# A minibinder's interface with a bacterial RES domain-containing protein

The starting design was a helical minibinder of 72 residues, modelled against a bacterial RES domain-containing protein.

Target sequence: MRFWRICRRRFAAEAASGEGARLYGGRWNSRGVRVVYASASLALAAVETFVNLEPNLRPADLVSIEGEIPEALEIRRLEPKVLPKAWHETRDESLRRFGDDWIRGGQSVALLVPSAAIRGEWNVLLNPAHVDFSRVEFHDPASFEFDVRMFR

Starting design: MSKKKKKKLKKLVKKHIKKLKKDKHADKKEIKLLKKLLKNGFPKEAMREAQDIQLYGYDPETFSEILKVYRQ

Structure prediction before any mutation:
Amino acid sequence: MRFWRICRRRFAAEAASGEGARLYGGRWNSRGVRVVYASASLALAAVETFVNLEPNLRPADLVSIEGEIPEALEIRRLEPKVLPKAWHETRDESLRRFGDDWIRGGQSVALLVPSAAIRGEWNVLLNPAHVDFSRVEFHDPASFEFDVRMFR
Amino acid sequence: MSKKKKKKLKKLVKKHIKKLKKDKHADKKEIKLLKKLLKNGFPKEAMREAQDIQLYGYDPETFSEILKVYRQ
Repeated sequence: MRFWRICRRRFAAEAASGEGARLYGGRWNSRGVRVVYASASLALAAVETFVNLEPNLRPADLVSIEGEIPEALEIRRLEPKVLPKAWHETRDESLRRFGDDWIRGGQSVALLVPSAAIRGEWNVLLNPAHVDFSRVEFHDPASFEFDVRMFR
Repeated sequence: MSKKKKKKLKKLVKKHIKKLKKDKHADKKEIKLLKKLLKNGFPKEAMREAQDIQLYGYDPETFSEILKVYRQ
């Protein structure tokens, strides 16, 4: 399975570390828990980045990092039906609990979670502490630019 | 930036500083940046630093909420 993350080039060497999620928390993890956040498509990764950018603060050094989860490895999926009805509208503590429990359980190297930005699309969480994480591939960063029309 | 928007941002940032000071896992550099924003009236360079944290942390709650108000 392929996955993508957009970040600044200066952070690319740490893309597999989960350090940003550990320091600051995320939608699906509490502070102190390492998780690698990615998307199931480059287009989704771009939308996830775009909806959270201020155009006047946009960095000039964005990169995309493609990765691959070997077909032999288990990937679990968190179905939207188990989530609170309005989960995408607010930062619900239960979402962090789902991610923290999945990390602690060590059940799979990856978890598919629903996108809050695009209904029906999937983001990919990776557990850097999982026994099979070393088998996940992270490719070299490639320069990424939004089409300038997205900011008018 | 409008006077009303700046007041709203100040209130939000003060709320997050108070919350983070109680969190044993909170990064002290994050609190320092939030204090810098309050002290200096949200200068563009410090807001760029806040967006870097959002990109590094993949949309953390603190800066997601601040940037949402800032863009309004």

Binder helix 3 lay across the site, reaching target Leu53 and Leu57 as well as Arg8, Arg10 and Phe11. The following loop and helix 4 met target Arg91 and Arg96, while helix 2 and the loop before it faced target Tyr24 and Arg31. All structures and binding changes described here were computed predictions, not measurements.

Each new design was made from the best one so far, called the working design, and compared with it. Changes always refer to the binder.

## Helix 3 and the binder's loops

The first design combined D27Q and S64A. Asp27 had grazed target Leu23 and Tyr24, and Ser64 had hydrogen-bonded to target Arg91. Once both changes were in the sequence, predicted affinity was far lower. The binder could not be placed reliably, and the few original contacts did not explain so large a drop.

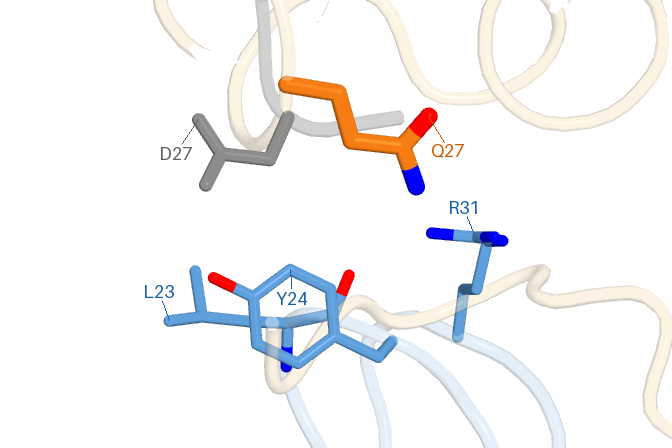
D27Q laid onto the earlier pose, with the old side chain gray, the new one orange and target Leu23, Tyr24 and Arg31 blue. These views use one predicted model apiece and draw its polar contacts as dashes; the discussion ignores those that don't recur across predictions.

Next came Q51L, G57L, P60Q and S64A. Gln51 had hydrogen-bonded to the backbone of target Glu54 and Leu57, loop residues Gly57 and Pro60 had adjoined target Tyr24, and Ser64 had bonded to target Arg91. The predicted binding outlook was negative. The new loop residues both rested on target Tyr24, but Leu51 and Ala64 lost the old hydrogen bonds. Leucine has no amide to offer a backbone, which may have contributed.

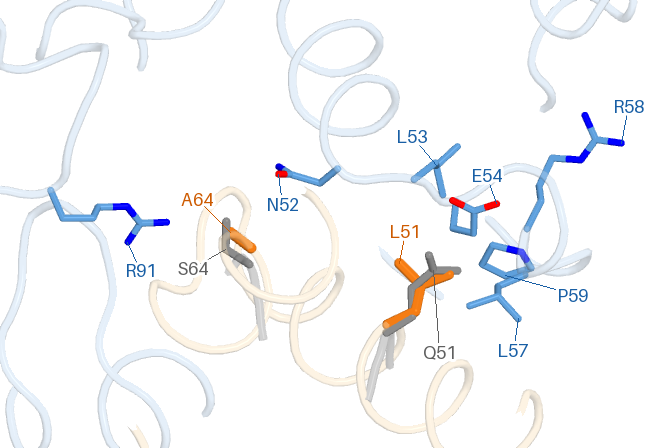
Q51L and S64A with target Leu53, Glu54, Leu57 and Arg91.

D23Y, K44W, L55W and Y56F each introduced an aromatic side chain. Asp23 had paired with target Arg31, Lys44 had touched target Leu57, Leu55 had sat among target Arg8, Leu53 and Pro59, and Tyr56 had hydrogen-bonded to target Glu14. Modelled binding deteriorated sharply versus the working design. No dependable pose emerged; added bulk and lost polar groups were both plausible causes.

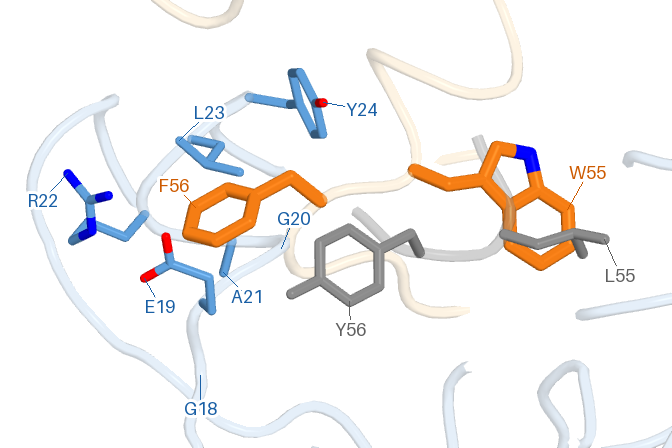
L55W and Y56F laid onto the earlier pose, beside target Gly18 through Tyr24.

Y56R and P60S altered the end of helix 3 and the next loop. Besides bonding to target Glu14, Tyr56 had covered target Phe11, Glu19 and Gly20, while Pro60 had leaned on target Tyr24. The outcome was a predicted gain in binding, and this became the working design. Arg56 kept the backbone bond to target Arg5 and formed a salt bridge with Glu14, while Ser60 made only light contact. Charge pairing or a more flexible loop might have helped, but neither change was tested alone.

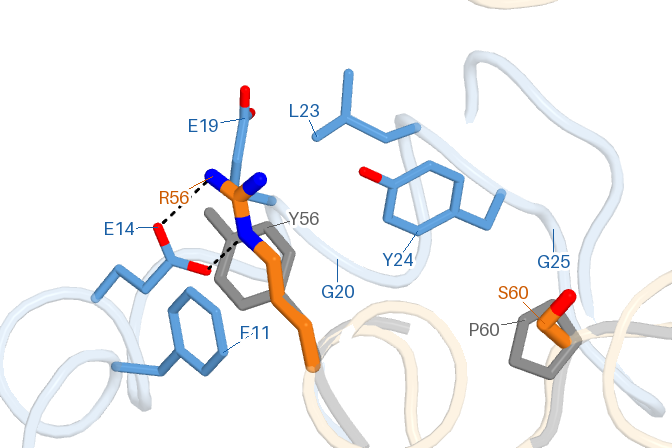
Y56R and P60S with target Phe11, Glu14 and Tyr24.

Another design carried Q51L, D52Y and G57L. Gln51 had bonded to the target backbone, Asp52 had paired with target Arg8 and Arg10, and Gly57 had skimmed target Gly20 and Ala21. On evaluation, the set badly hurt predicted binding. All three new side chains found packing partners, but the hydrogen bonds and salt bridges at positions 51 and 52 disappeared. Nonpolar contact appeared to be a poor substitute there.

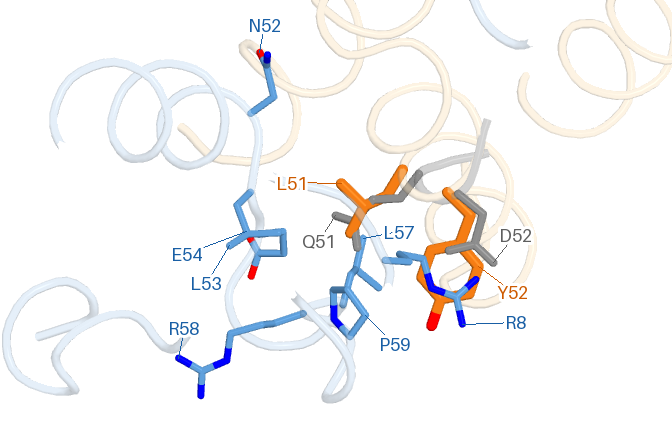
Q51L and D52Y with target Arg8, Leu53, Leu57 and Pro59.

R48E, I53Q, R56I and R71L spanned helices 3 and 4. Arg48 had touched target Leu57, Ile53 had touched target Tyr24, Arg56 had paired with target Glu14, and Arg71 had bonded to the backbone of target Phe50, Val51 and Leu53. Relative to the working design, computed binding deteriorated greatly. The binder's placement became uncertain, possibly because isoleucine and leucine could not reproduce the arginines' polar contacts.

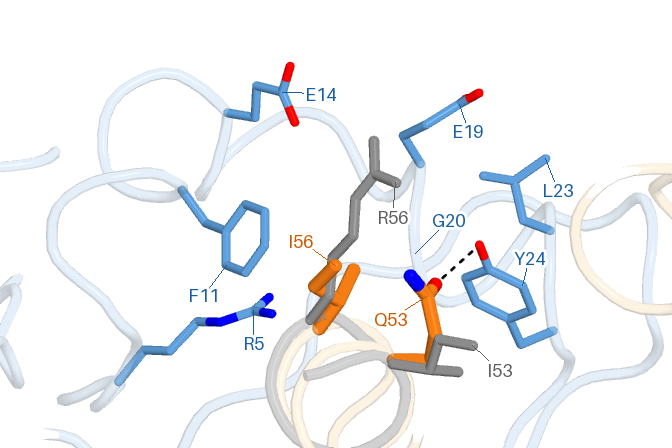
R56I and I53Q with target Arg5, Phe11, Glu14 and Tyr24.

H25N, I53E and L55M followed. In the loop before helix 2, His25 had rested on target Arg31 and Gly32; Ile53 had met target Tyr24, and Leu55 target Arg8, Leu53 and Pro59. With these changes in place, predicted affinity was higher, and all three were carried forward. Glu53 hydrogen-bonded to target Tyr24, while Met55 reached target Cys7 and Leu62 and bonded through its backbone to Arg5. Binder Asp27 also gained a salt bridge with target Arg22. A partner for the tyrosine and the flexibility of methionine may each have improved the fit.

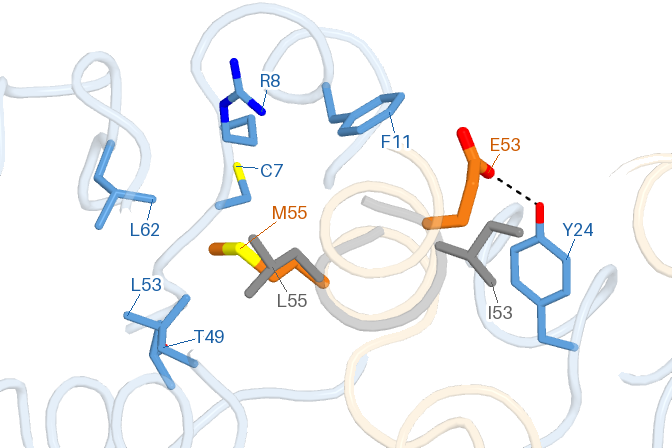
L55M and I53E with target Cys7, Arg8, Tyr24 and Leu62.

## The loop after helix 3 and its neighbours

R56W and D59I replaced two charged residues. Arg56 had paired with target Glu14, and Asp59 with target Arg27 and Arg91. The modelled binding outlook was strongly negative. Trp56 spread over target Phe11, Glu14, Glu19 and Gly20, and Ile59 touched target Asn52, but their salt bridges were gone. Removing an acid from between two target arginines was a likely cost.

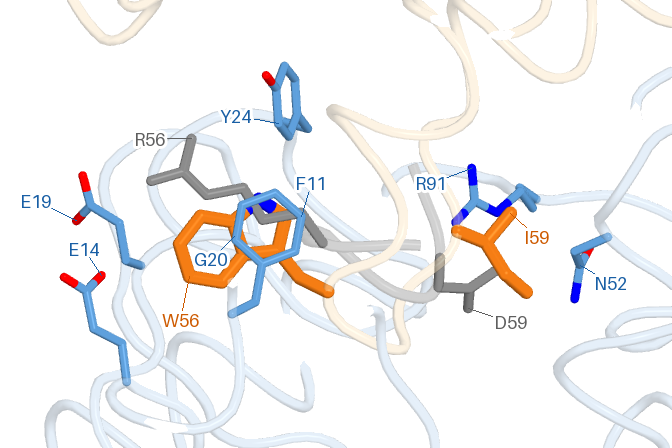
R56W and D59I with target Phe11, Glu14, Asn52 and Arg91.

D59I was also combined with E53M and E61R. Glu53 had bonded to target Tyr24, while Asp59 and Glu61 of helix 4 had together engaged target Arg27, Arg91 and Arg96. Predicted binding fell steeply versus the working design. Met53 kept only packing, Ile59 scarcely reached the target, and Arg61 sat near target Arg27 and Arg91. Attraction to this basic patch had probably given way to repulsion.

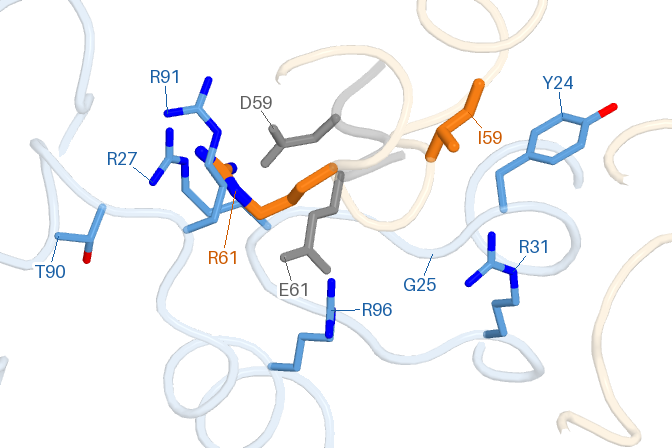
D59I and E61R with target Arg27, Arg91 and Arg96, the old binder laid onto the new pose.

D27S and R56Q introduced uncharged polar side chains. Asp27 had formed a salt bridge with target Arg22, and Arg56 one with target Glu14. The outcome was no real change in predicted binding, so the working design stood. Ser27 bonded to the backbone of target Leu23, and Gln56 kept its contacts with target Arg5 and Phe11. Both salt bridges therefore seemed dispensable, at least with these replacements.

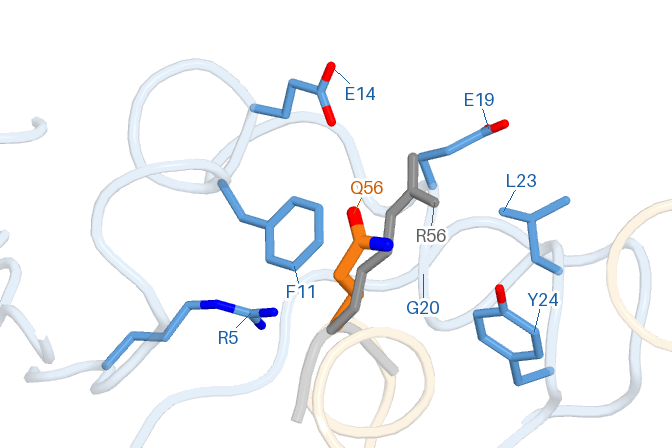
R56Q with target Arg5, Phe11 and Glu14.

L20E, D27E, D52L and D59Y were made together. Leu20 of helix 1 had touched target Arg31, and the aspartates had paired with target arginines: Asp27 with Arg22, Asp52 with Arg8 and Arg10, and Asp59 with Arg27 and Arg91. When evaluated, the combination severely hurt computed binding. Glu20 gained a salt bridge with target Arg31 and Tyr59 a hydrogen bond to target Thr49, but all the aspartates' bridges vanished. The losses at positions 52 and 59 probably outweighed those gains.

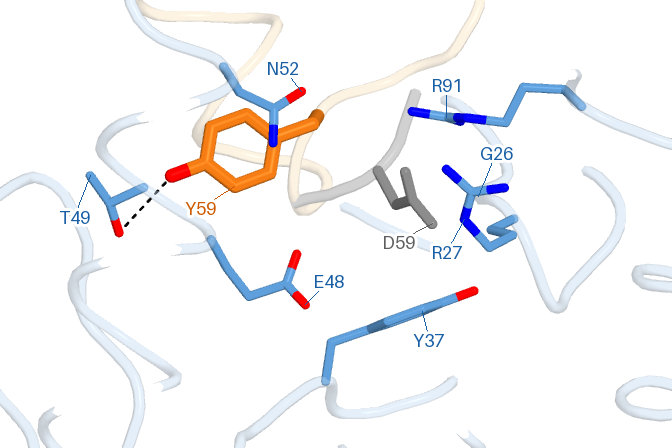
D59Y with target Arg27, Thr49, Asn52 and Arg91.

The next design contained D27W, Q51R, R56L and G57Q. Asp27 and Arg56 had paired with target Arg22 and Glu14 respectively, Gln51 had bonded to the target backbone, and Gly57 had lain beside target Gly20 and Ala21. Relative to the working design, predicted binding was far weaker. With no trustworthy pose the cause remained open, although other designs that replaced Gln51 and Gly57 had also fared poorly.

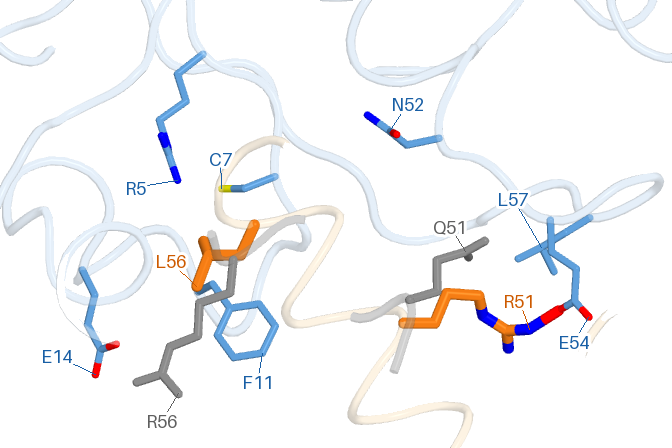
Q51R and R56L with target Phe11, Glu14, Glu54 and Leu57.

## Helix 2 and the wider contact surface

D23Q, E30H and S64Y affected two separate patches. Asp23 and Glu30 had both paired with target Arg31, and Ser64 had by now only brushed target Arg91. Once these were in the sequence, expected affinity was much lower. Gln23 hydrogen-bonded to target Arg31, His30 stayed against target Tyr24, and Tyr64 lay on target Arg91. Depriving target Arg31 of both acidic partners was a plausible cause, though the bulky tyrosine could not be excluded.

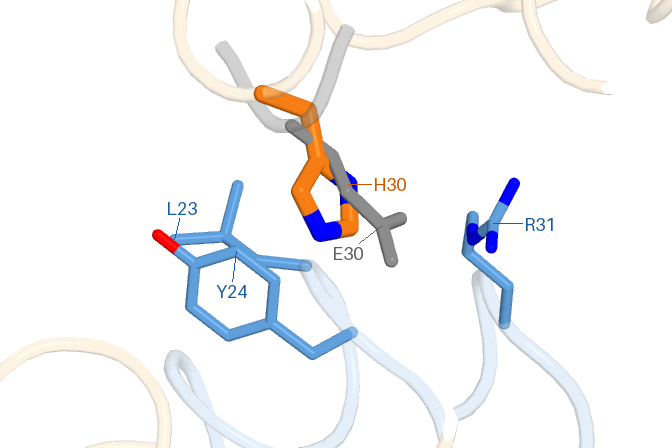
E30H with target Leu23, Tyr24 and Arg31.

Q54N, R56K and Y58G each shortened a side chain. Gln54 had touched target Asn52, Arg56 had paired with target Glu14, and loop residue Tyr58 had contacted target Arg5, Tyr37, Ser39 and Glu48. The predicted binding outlook was neutral, and the changes were not kept. Asn54 drew back, Lys56 retained target Arg5 and Phe11, and Gly58 made a backbone-to-backbone bond with target Arg27. That bond may have helped offset the missing ring.

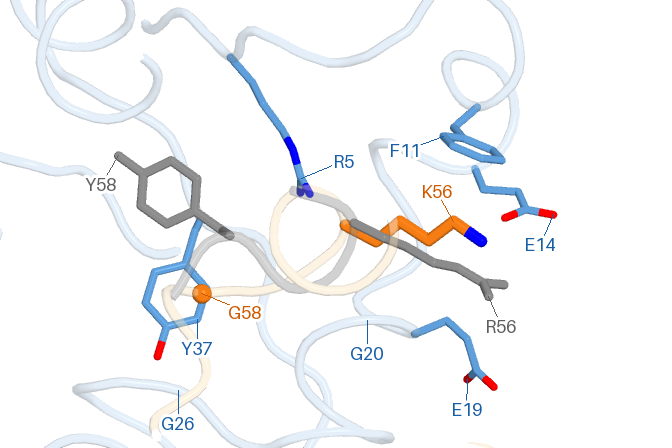
R56K and Y58G with target Arg5, Phe11, Glu14 and Tyr37.

D27R and E30P lay around the start of helix 2, where Asp27 had paired with target Arg22 and Glu30 with target Arg31. Modelled binding deteriorated sharply against the working design. Arg27 of the binder now faced the like charge of target Arg22, and Pro30 kept only its contact with target Tyr24. Repulsion, lost salt bridges and proline's constraint on the backbone could all have contributed.

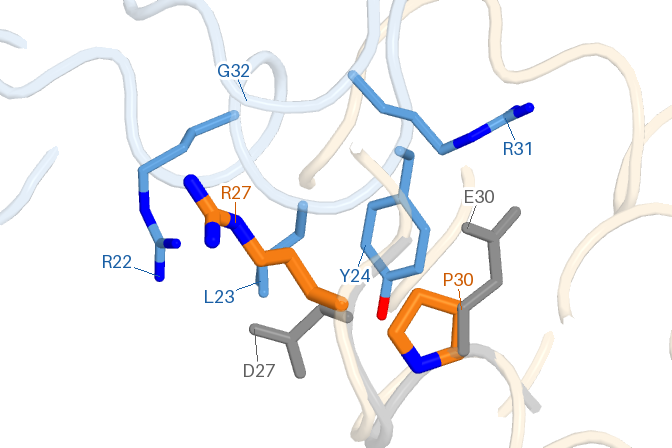
D27R and E30P with target Arg22, Tyr24 and Arg31.

K35E, P43S, K44N and Q54N ran from helix 2 into helix 3. Lys35 and Pro43 had made no lasting target contact, Lys44 had bonded to the backbone of target Asn56 and touched Leu57, and Gln54 had met target Asn52. The outcome was a gain in predicted binding, making this the working design. Glu35 and Ser43 stayed off the interface, Asn54 loosened its contact, and binder Asn44 and Met47 lay against target Leu57. The contacts did not clearly explain the gain; a less positive binder may have suited this arginine-rich site.

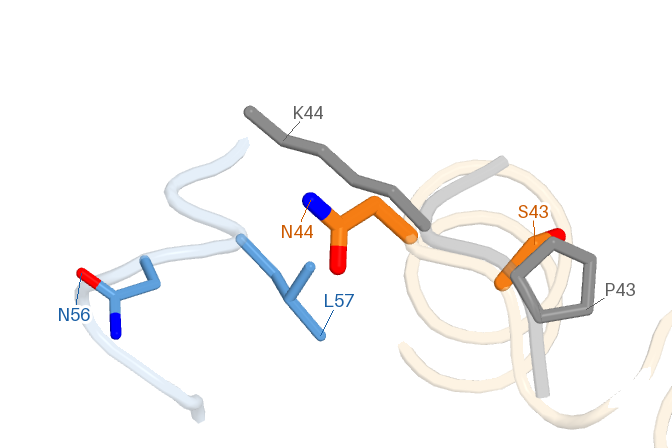
K44N and P43S with target Asn56 and Leu57.

K29I was paired with Y58D. Lys29 of helix 2 had touched target Leu23, while Tyr58 had nestled among target Arg27, Trp28, Tyr37 and Glu48. On evaluation, the pair neither helped nor hurt predicted binding and was not adopted. Asp58 touched only target Tyr37, and the backbone of binder Gly57 gained a bond to target Arg5. As with Y58G, the ring seemed to matter less than its extensive contacts suggested.

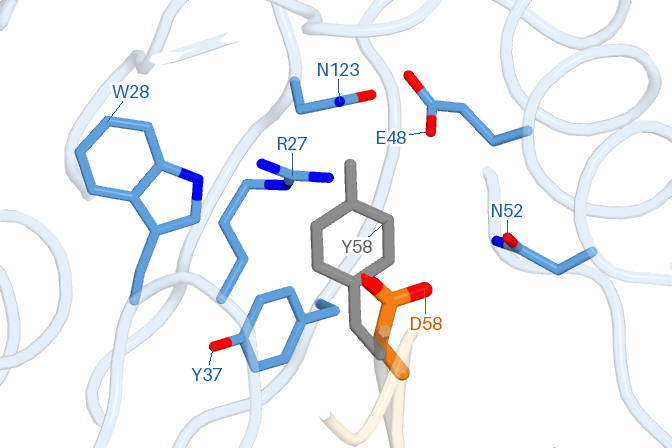
Y58D with target Arg27, Trp28, Tyr37 and Glu48.

## The whole interface

The best design overall carried H25N, K35E, P43S, K44N, I53E, Q54N, L55M, Y56R and P60S. It was predicted to bind far better than the starting design, and its interface was modelled with confidence.

Final design: MSKKKKKKLKKLVKKHIKKLKKDKNADKKEIKLLEKLLKNGFSNEAMREAQDENMRGYDSETFSEILKVYRQ

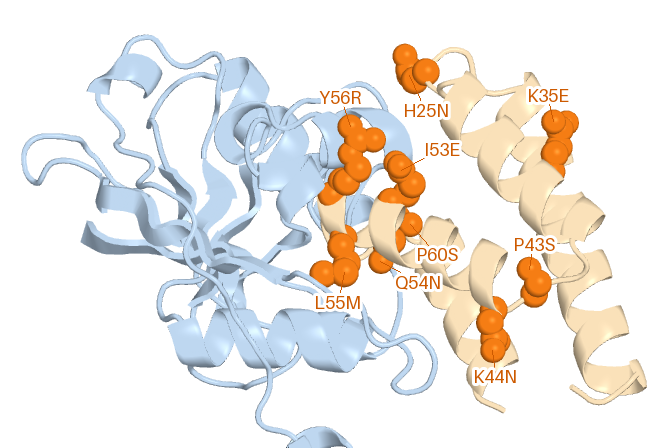
The final complex, with the target pale blue, the binder pale orange and side chains that differ from the start as orange spheres.

The predictions favored a binder that met the target's arginines with acids: Asp52 at target Arg8 and Arg10, Asp59 at target Arg27 and Arg91, Glu61 at target Arg96, and Glu30 at target Arg31. They also favored keeping Gln51 and Arg71 as hydrogen-bond partners for the target backbone, and a glycine at binder position 57. A polar Glu53 against target Tyr24 and a flexible Met55 accompanied one of the gains. Because changes always came in groups, these assignments remained inferences.

Binder position 56, beside target Phe11, accepted the long polar side chains of arginine, lysine and glutamine, while position 27 accepted aspartate or serine and position 58 did not need its ring. The predictions argued against placing positive charge beside the target's arginines, and against trading polar contacts at binder positions 51, 52, 56 and 59 for hydrophobic bulk.